Designing a Minibinder for a DUF2262 Domain

A surface that mixes acidic side chains with exposed aromatic rings sets a binder two chemical tasks: it must cover the rings, and it must leave the nearby charges either paired or in water. The target here, a DUF2262 domain-containing protein from Actinomycetes, presents such a surface. All structures and changes in binding described below are computed, from models of the complex and assessments of their interfaces, rather than measured.

The target sequence is: MNYEFHDFETLVEIPGEWQVRLILSDDLDAAYVPLSPEMTARIAEALEEAPEWLAVARERIREEFPDGEVPELTSVCVLSEPLERWRFGVSFWLAEDREHGRGLQFAATETEGYTVVEYGGAEVAFY

The starting binder, with 63 residues, is: LEQQFYDVIREIRALKAIARRQPGPDPALDARIRDLFALMHYLEGLAREERVANGEMPTVPLQ

The binder meets the target with two helices and a trailing loop. Each candidate makes one substitution in the reference, the best design so far, and is compared with it.

The first candidate has tyrosine in place of Phe37, a residue of the binder's second helix that rests against the target's Glu123, Phe126 and Tyr127. Predicted affinity rises, and this design becomes the reference. Tyrosine keeps the same partners, so its hydroxyl may suit the polar rim of this aromatic patch, although no new hydrogen bond appears.

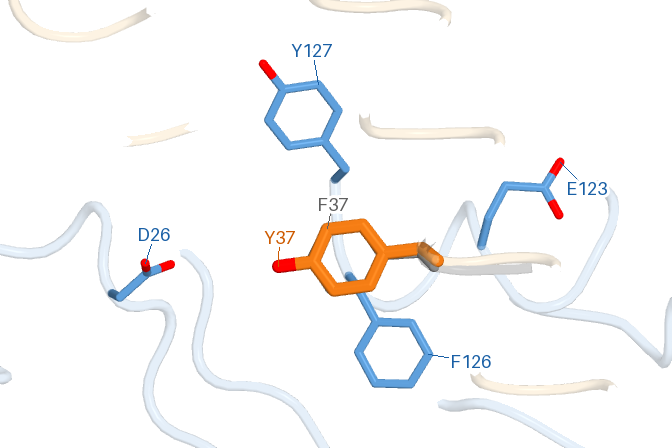
Tyrosine (orange) in place of Phe37 (gray), with target residues Asp26, Glu123, Phe126 and Tyr127 in blue. The close-ups each come from a single predicted structure, whose polar contacts are dashed; the text goes by what most predictions agree on, which may be fewer bonds.

Next comes tryptophan in place of Tyr37, on the same patch. Predicted affinity falls steeply, and tyrosine stays. The binder can no longer be placed reliably on the target, which suggests that the site has room for a single ring but not a fused pair.

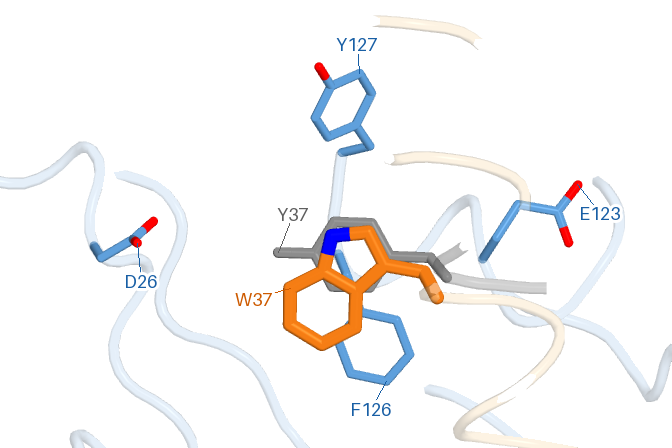
Tryptophan in place of Tyr37, near the target's Glu123, Phe126 and Tyr127.

Farther along the helix, phenylalanine in place of Tyr42 removes the hydroxyl from a ring that lies against the target's Glu99. The result is a rise in predicted affinity, and the substitution is kept. The Glu99 contact persists, so the hydroxyl may have been a liability, perhaps losing water without gaining a partner.

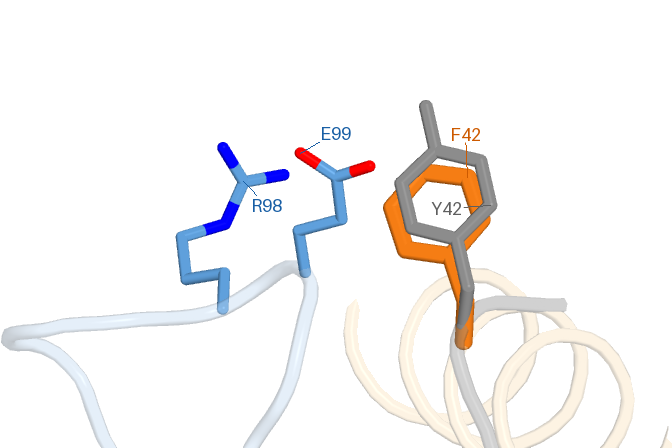
Phenylalanine in place of Tyr42, beside the target's Arg98 and Glu99.

Leucine in place of Glu56 alters a loop position that has no lasting contact with the target. Predicted affinity rises, and leucine joins the reference. It makes no steady contact either, but elsewhere the binder's Phe5 and Arg48 pick up the target's Arg21 and Thr74, respectively, while some other interactions lapse. Less negative charge near an acidic target might help, though the contacts give no clear explanation.

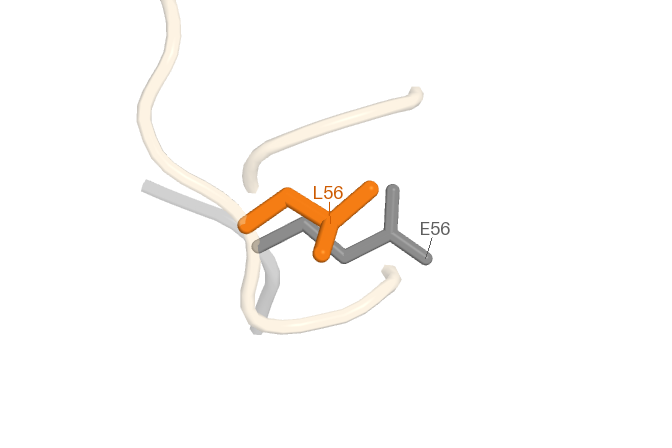
Leucine in place of Glu56, with no target residue near enough to draw.

Methionine in place of His41 changes a second-helix residue nestled among the target's Trp93, Gly101 and Ala122. Here predicted affinity falls sharply, so histidine remains. Methionine also reaches the target's Glu99 and His100, but the binder shifts, and its Lys16 and Arg20 lose some of their hold on the target's Asp26 and Asp27. A flexible chain may seat the helix less precisely than a flat ring, even while touching more residues.

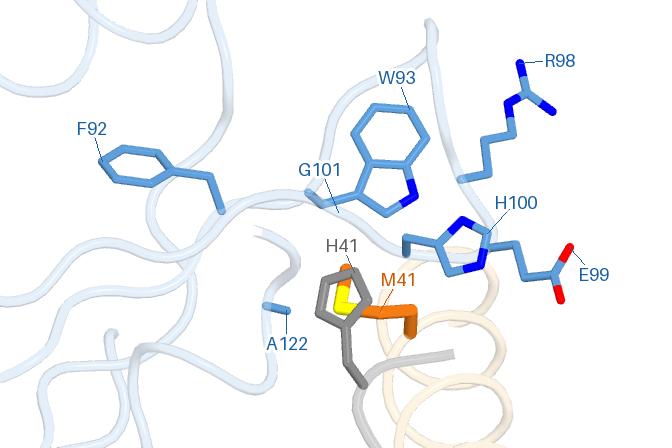
Methionine in place of His41, among the target's Trp93, Glu99, His100, Gly101 and Ala122.

In the first helix, glutamine in place of Tyr6 replaces a ring that only grazes the target's Arg21. A large fall in predicted affinity leaves the reference as it is. Glutamine brushes the target's Asp7 instead, and the binder moves, breaking the hydrogen bond from its Arg20 to the target backbone at Asp26. The tyrosine may help maintain the binder's shape or orientation.

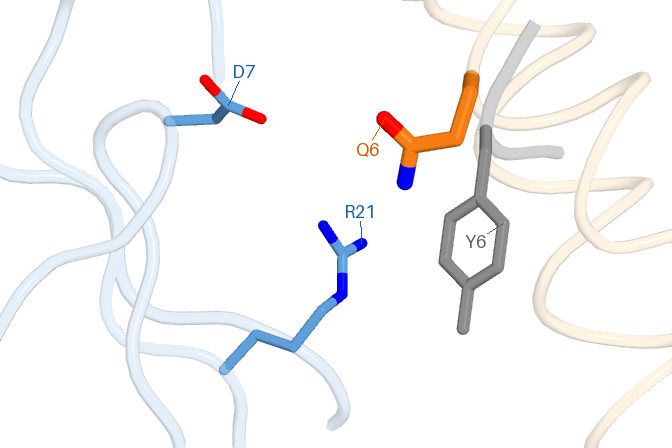
Glutamine in place of Tyr6, with the target's Asp7 and Arg21.

Another candidate carries phenylalanine in place of Glu49, which forms a salt bridge from the second helix to the target's Arg98. Predicted affinity falls far below that of the reference, which keeps glutamate. The ring finds no stable partner, the binder shifts, and its Thr59 leaves the target's Leu11 and Gln19. The charge pair probably anchors this end of the helix.

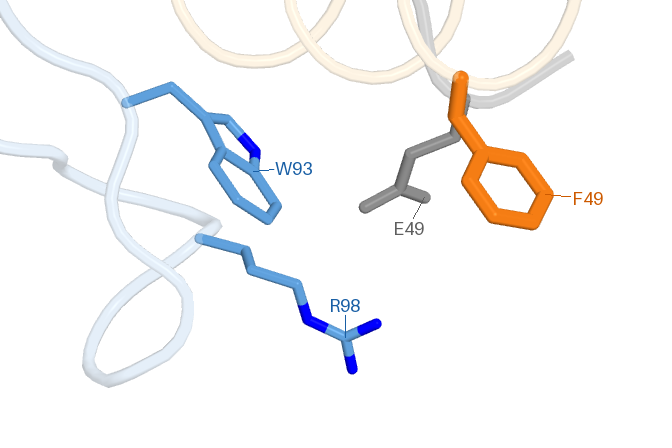
Phenylalanine in place of Glu49, near the target's Trp93 and Arg98.

One turn back, isoleucine in place of Leu46 reshapes a side chain in faint contact with the same arginine. Predicted affinity falls markedly, and leucine is retained. Isoleucine has no steady target contact, and the binder's Leu62 loses its place on the target strand from Glu9 to Leu11. Branching next to the backbone suits helices less well and may disturb how the loop is held.

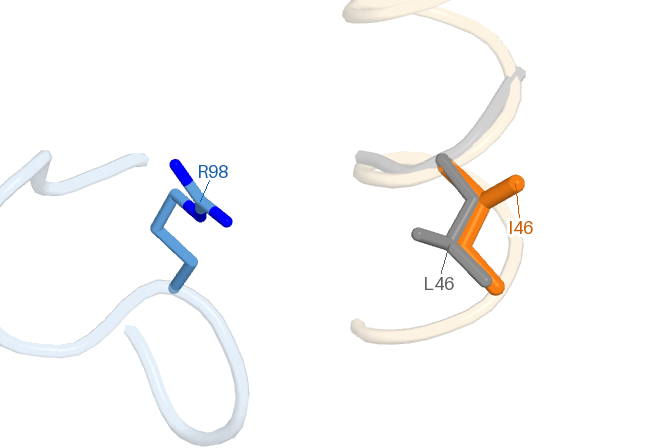
Isoleucine in place of Leu46, beside the target's Arg98.

Glutamate in place of Arg34 reverses the charge of a second-helix residue lying against the target's Tyr127. This brings a steep fall in predicted affinity and is not adopted. No dependable arrangement of the complex emerges. Repulsion from the target's nearby Glu123 is a plausible cause, along with the loss of arginine's long contact surface.

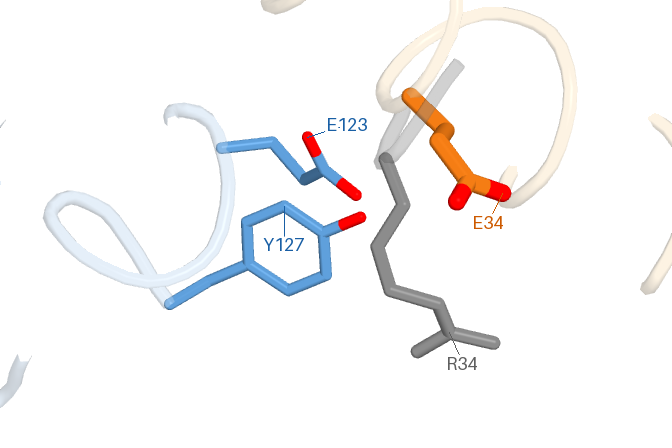
Glutamate in place of Arg34, with the target's Glu123 and Tyr127.

Glutamine in place of Glu44 neutralizes a second-helix side chain that lightly touches the target's Arg21, Thr74 and Ser75. Predicted affinity falls heavily, so glutamate stays. The binder's position becomes uncertain. Since the two side chains are nearly the same size, the charge probably matters, perhaps by attracting Arg21.

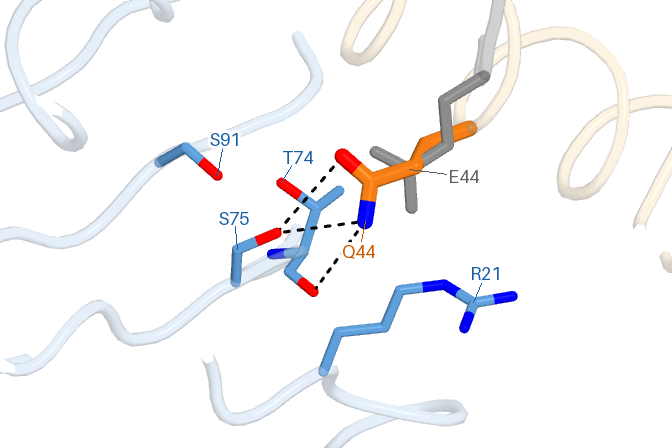
Glutamine in place of Glu44, near the target's Arg21, Thr74, Ser75 and Ser91.

Valine in place of Ile9 shortens a first-helix residue that just reaches the target's Glu9. Predicted affinity falls, and the candidate is set aside. Valine keeps the marginal contact, while the binder's Arg48 leaves the target's Thr74 and other contacts form. These mixed changes do not explain the result.

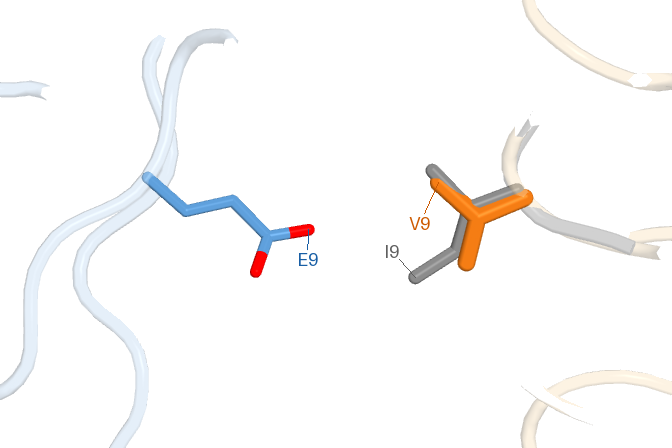
Valine in place of the binder's Ile9, beside the target's Glu9.

In the loop, tyrosine in place of Pro58 changes a residue that sits against the target's Trp18. The fall in predicted affinity is large, and proline is kept. The model gives no trustworthy placement for this candidate. Proline may both fit the indole surface and restrain the loop in a way that tyrosine cannot.

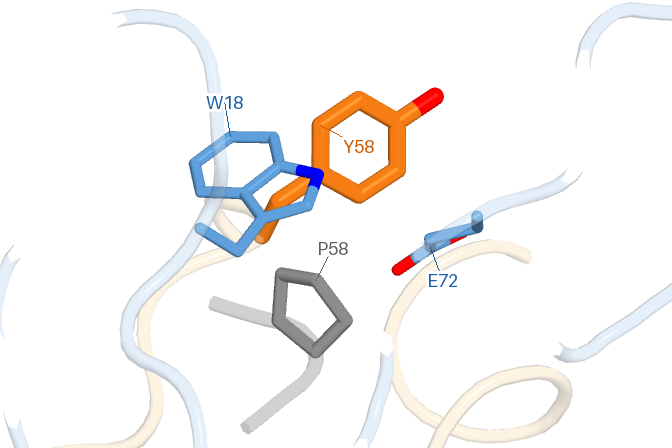
Tyrosine in place of Pro58, overlaid on the earlier design's pose, with the target's Trp18 and Glu72.

Glycine in place of Phe42 removes the ring that contacts the target's Glu99. Predicted affinity is essentially unchanged, and the reference retains phenylalanine. Glycine scarcely reaches Glu99, while the binder's His41 gains contact with the target's His100. The ring thus seems dispensable, supporting the idea that the earlier gain here came from removing the hydroxyl.

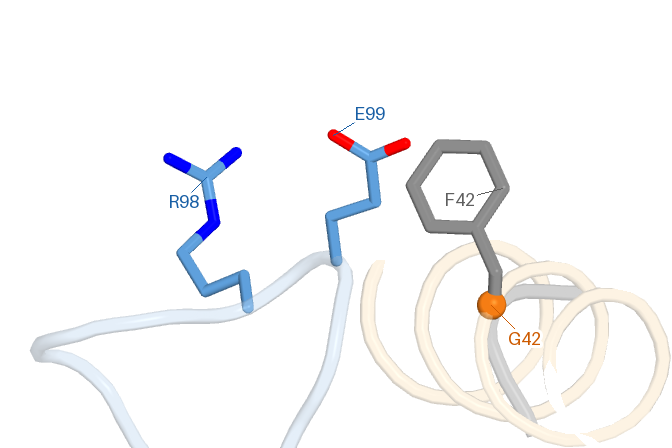
Glycine in place of Phe42, near the target's Arg98 and Glu99.

Glutamate in place of Met57 introduces a charge where the loop leans on the target's Trp18. Predicted affinity rises, making this the new reference. Glutamate preserves the Trp18 contact, and the binder's His41 again reaches the target's His100. Its methylene groups may cover the ring while its carboxylate stays in water. Negative charge in this loop is evidently not always a handicap.

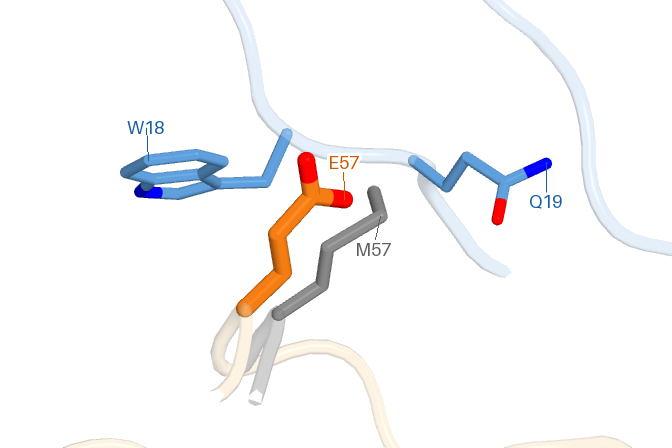
Glutamate in place of Met57, with the target's Trp18 and Gln19.

Alanine in place of Val60 trims a loop residue whose backbone hydrogen-bonds to the target's Arg21. Predicted affinity falls sharply, and valine remains. The hydrogen bond disappears, and the binder's His41 loses the target's Trp93 and His100. Alanine has the same backbone atoms, so valine's branched side chain probably holds them in position.

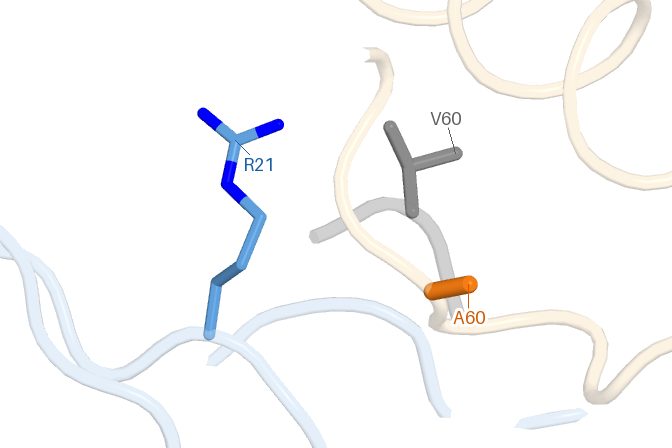
Alanine in place of Val60, beside the target's Arg21.

Phenylalanine in place of His41 exchanges the ring now surrounded by the target's Trp93, His100, Gly101 and Ala122. Predicted affinity holds about level, and histidine stays. Phenylalanine keeps those partners and adds the target's Ser91 and Phe92. Together with the methionine result, this suggests that a flat ring matters more here than polarity or added contacts.

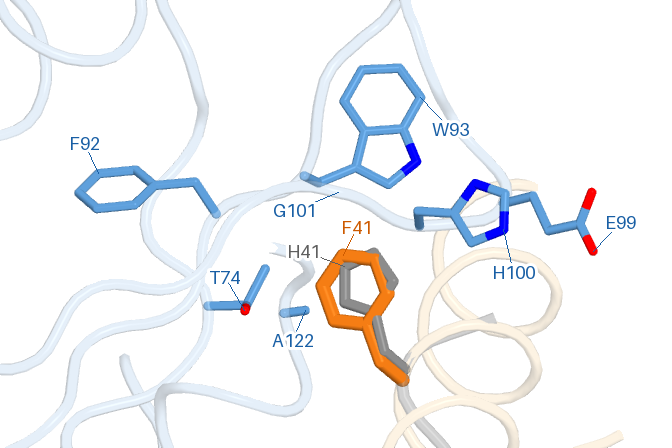
Phenylalanine in place of His41, among the target's Phe92, Trp93, His100, Gly101 and Ala122.

The best design overall carries Tyr37, Phe42, Leu56 and Glu57, and its predicted affinity is far above that of the starting binder.

Its sequence is: LEQQFYDVIREIRALKAIARRQPGPDPALDARIRDLYALMHFLEGLAREERVANGLEPTVPLQ

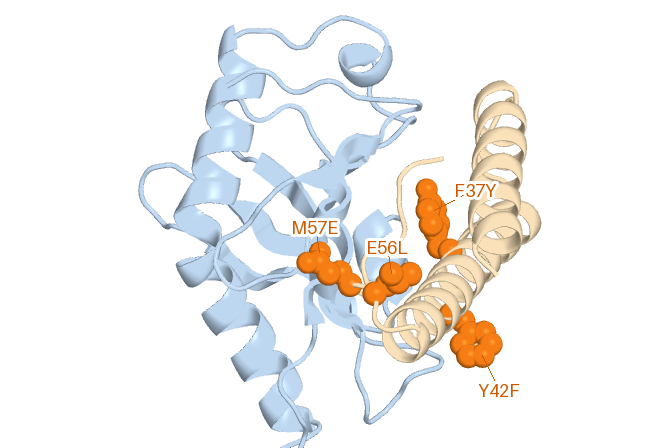
The final complex, with the target pale blue, the binder pale orange and the substituted side chains as orange spheres.

For this target, the predictions favor a binder with rings of moderate size at the center of the interface: tyrosine at position 37 against the target's Glu123, Phe126 and Tyr127, and histidine or phenylalanine at 41 beside its Trp93. Complementary charges surround this center. The binder's Arg13, Lys16 and Arg20 face the target's Glu9, Asp26 and Asp27, while its Arg48 and Glu49 pair with the target's Glu72 and Arg98. Arginine is also preferred at binder position 34 and glutamate at 44, whereas 42 accepts phenylalanine or glycine.

In the binder's loop, the models favor Leu56, then Glu57 and Pro58 against the target's Trp18, and Val60 presenting its backbone to the target's Arg21, with Leu62 lying along the target's Glu9 to Leu11. They disfavor tryptophan at 37, methionine at 41, tyrosine at 58, and the loss or reversal of charge at 34, 44 and 49. They also argue for keeping the binder's Tyr6, Ile9 and Leu46, which hardly meet the target yet appear to support predicted binding.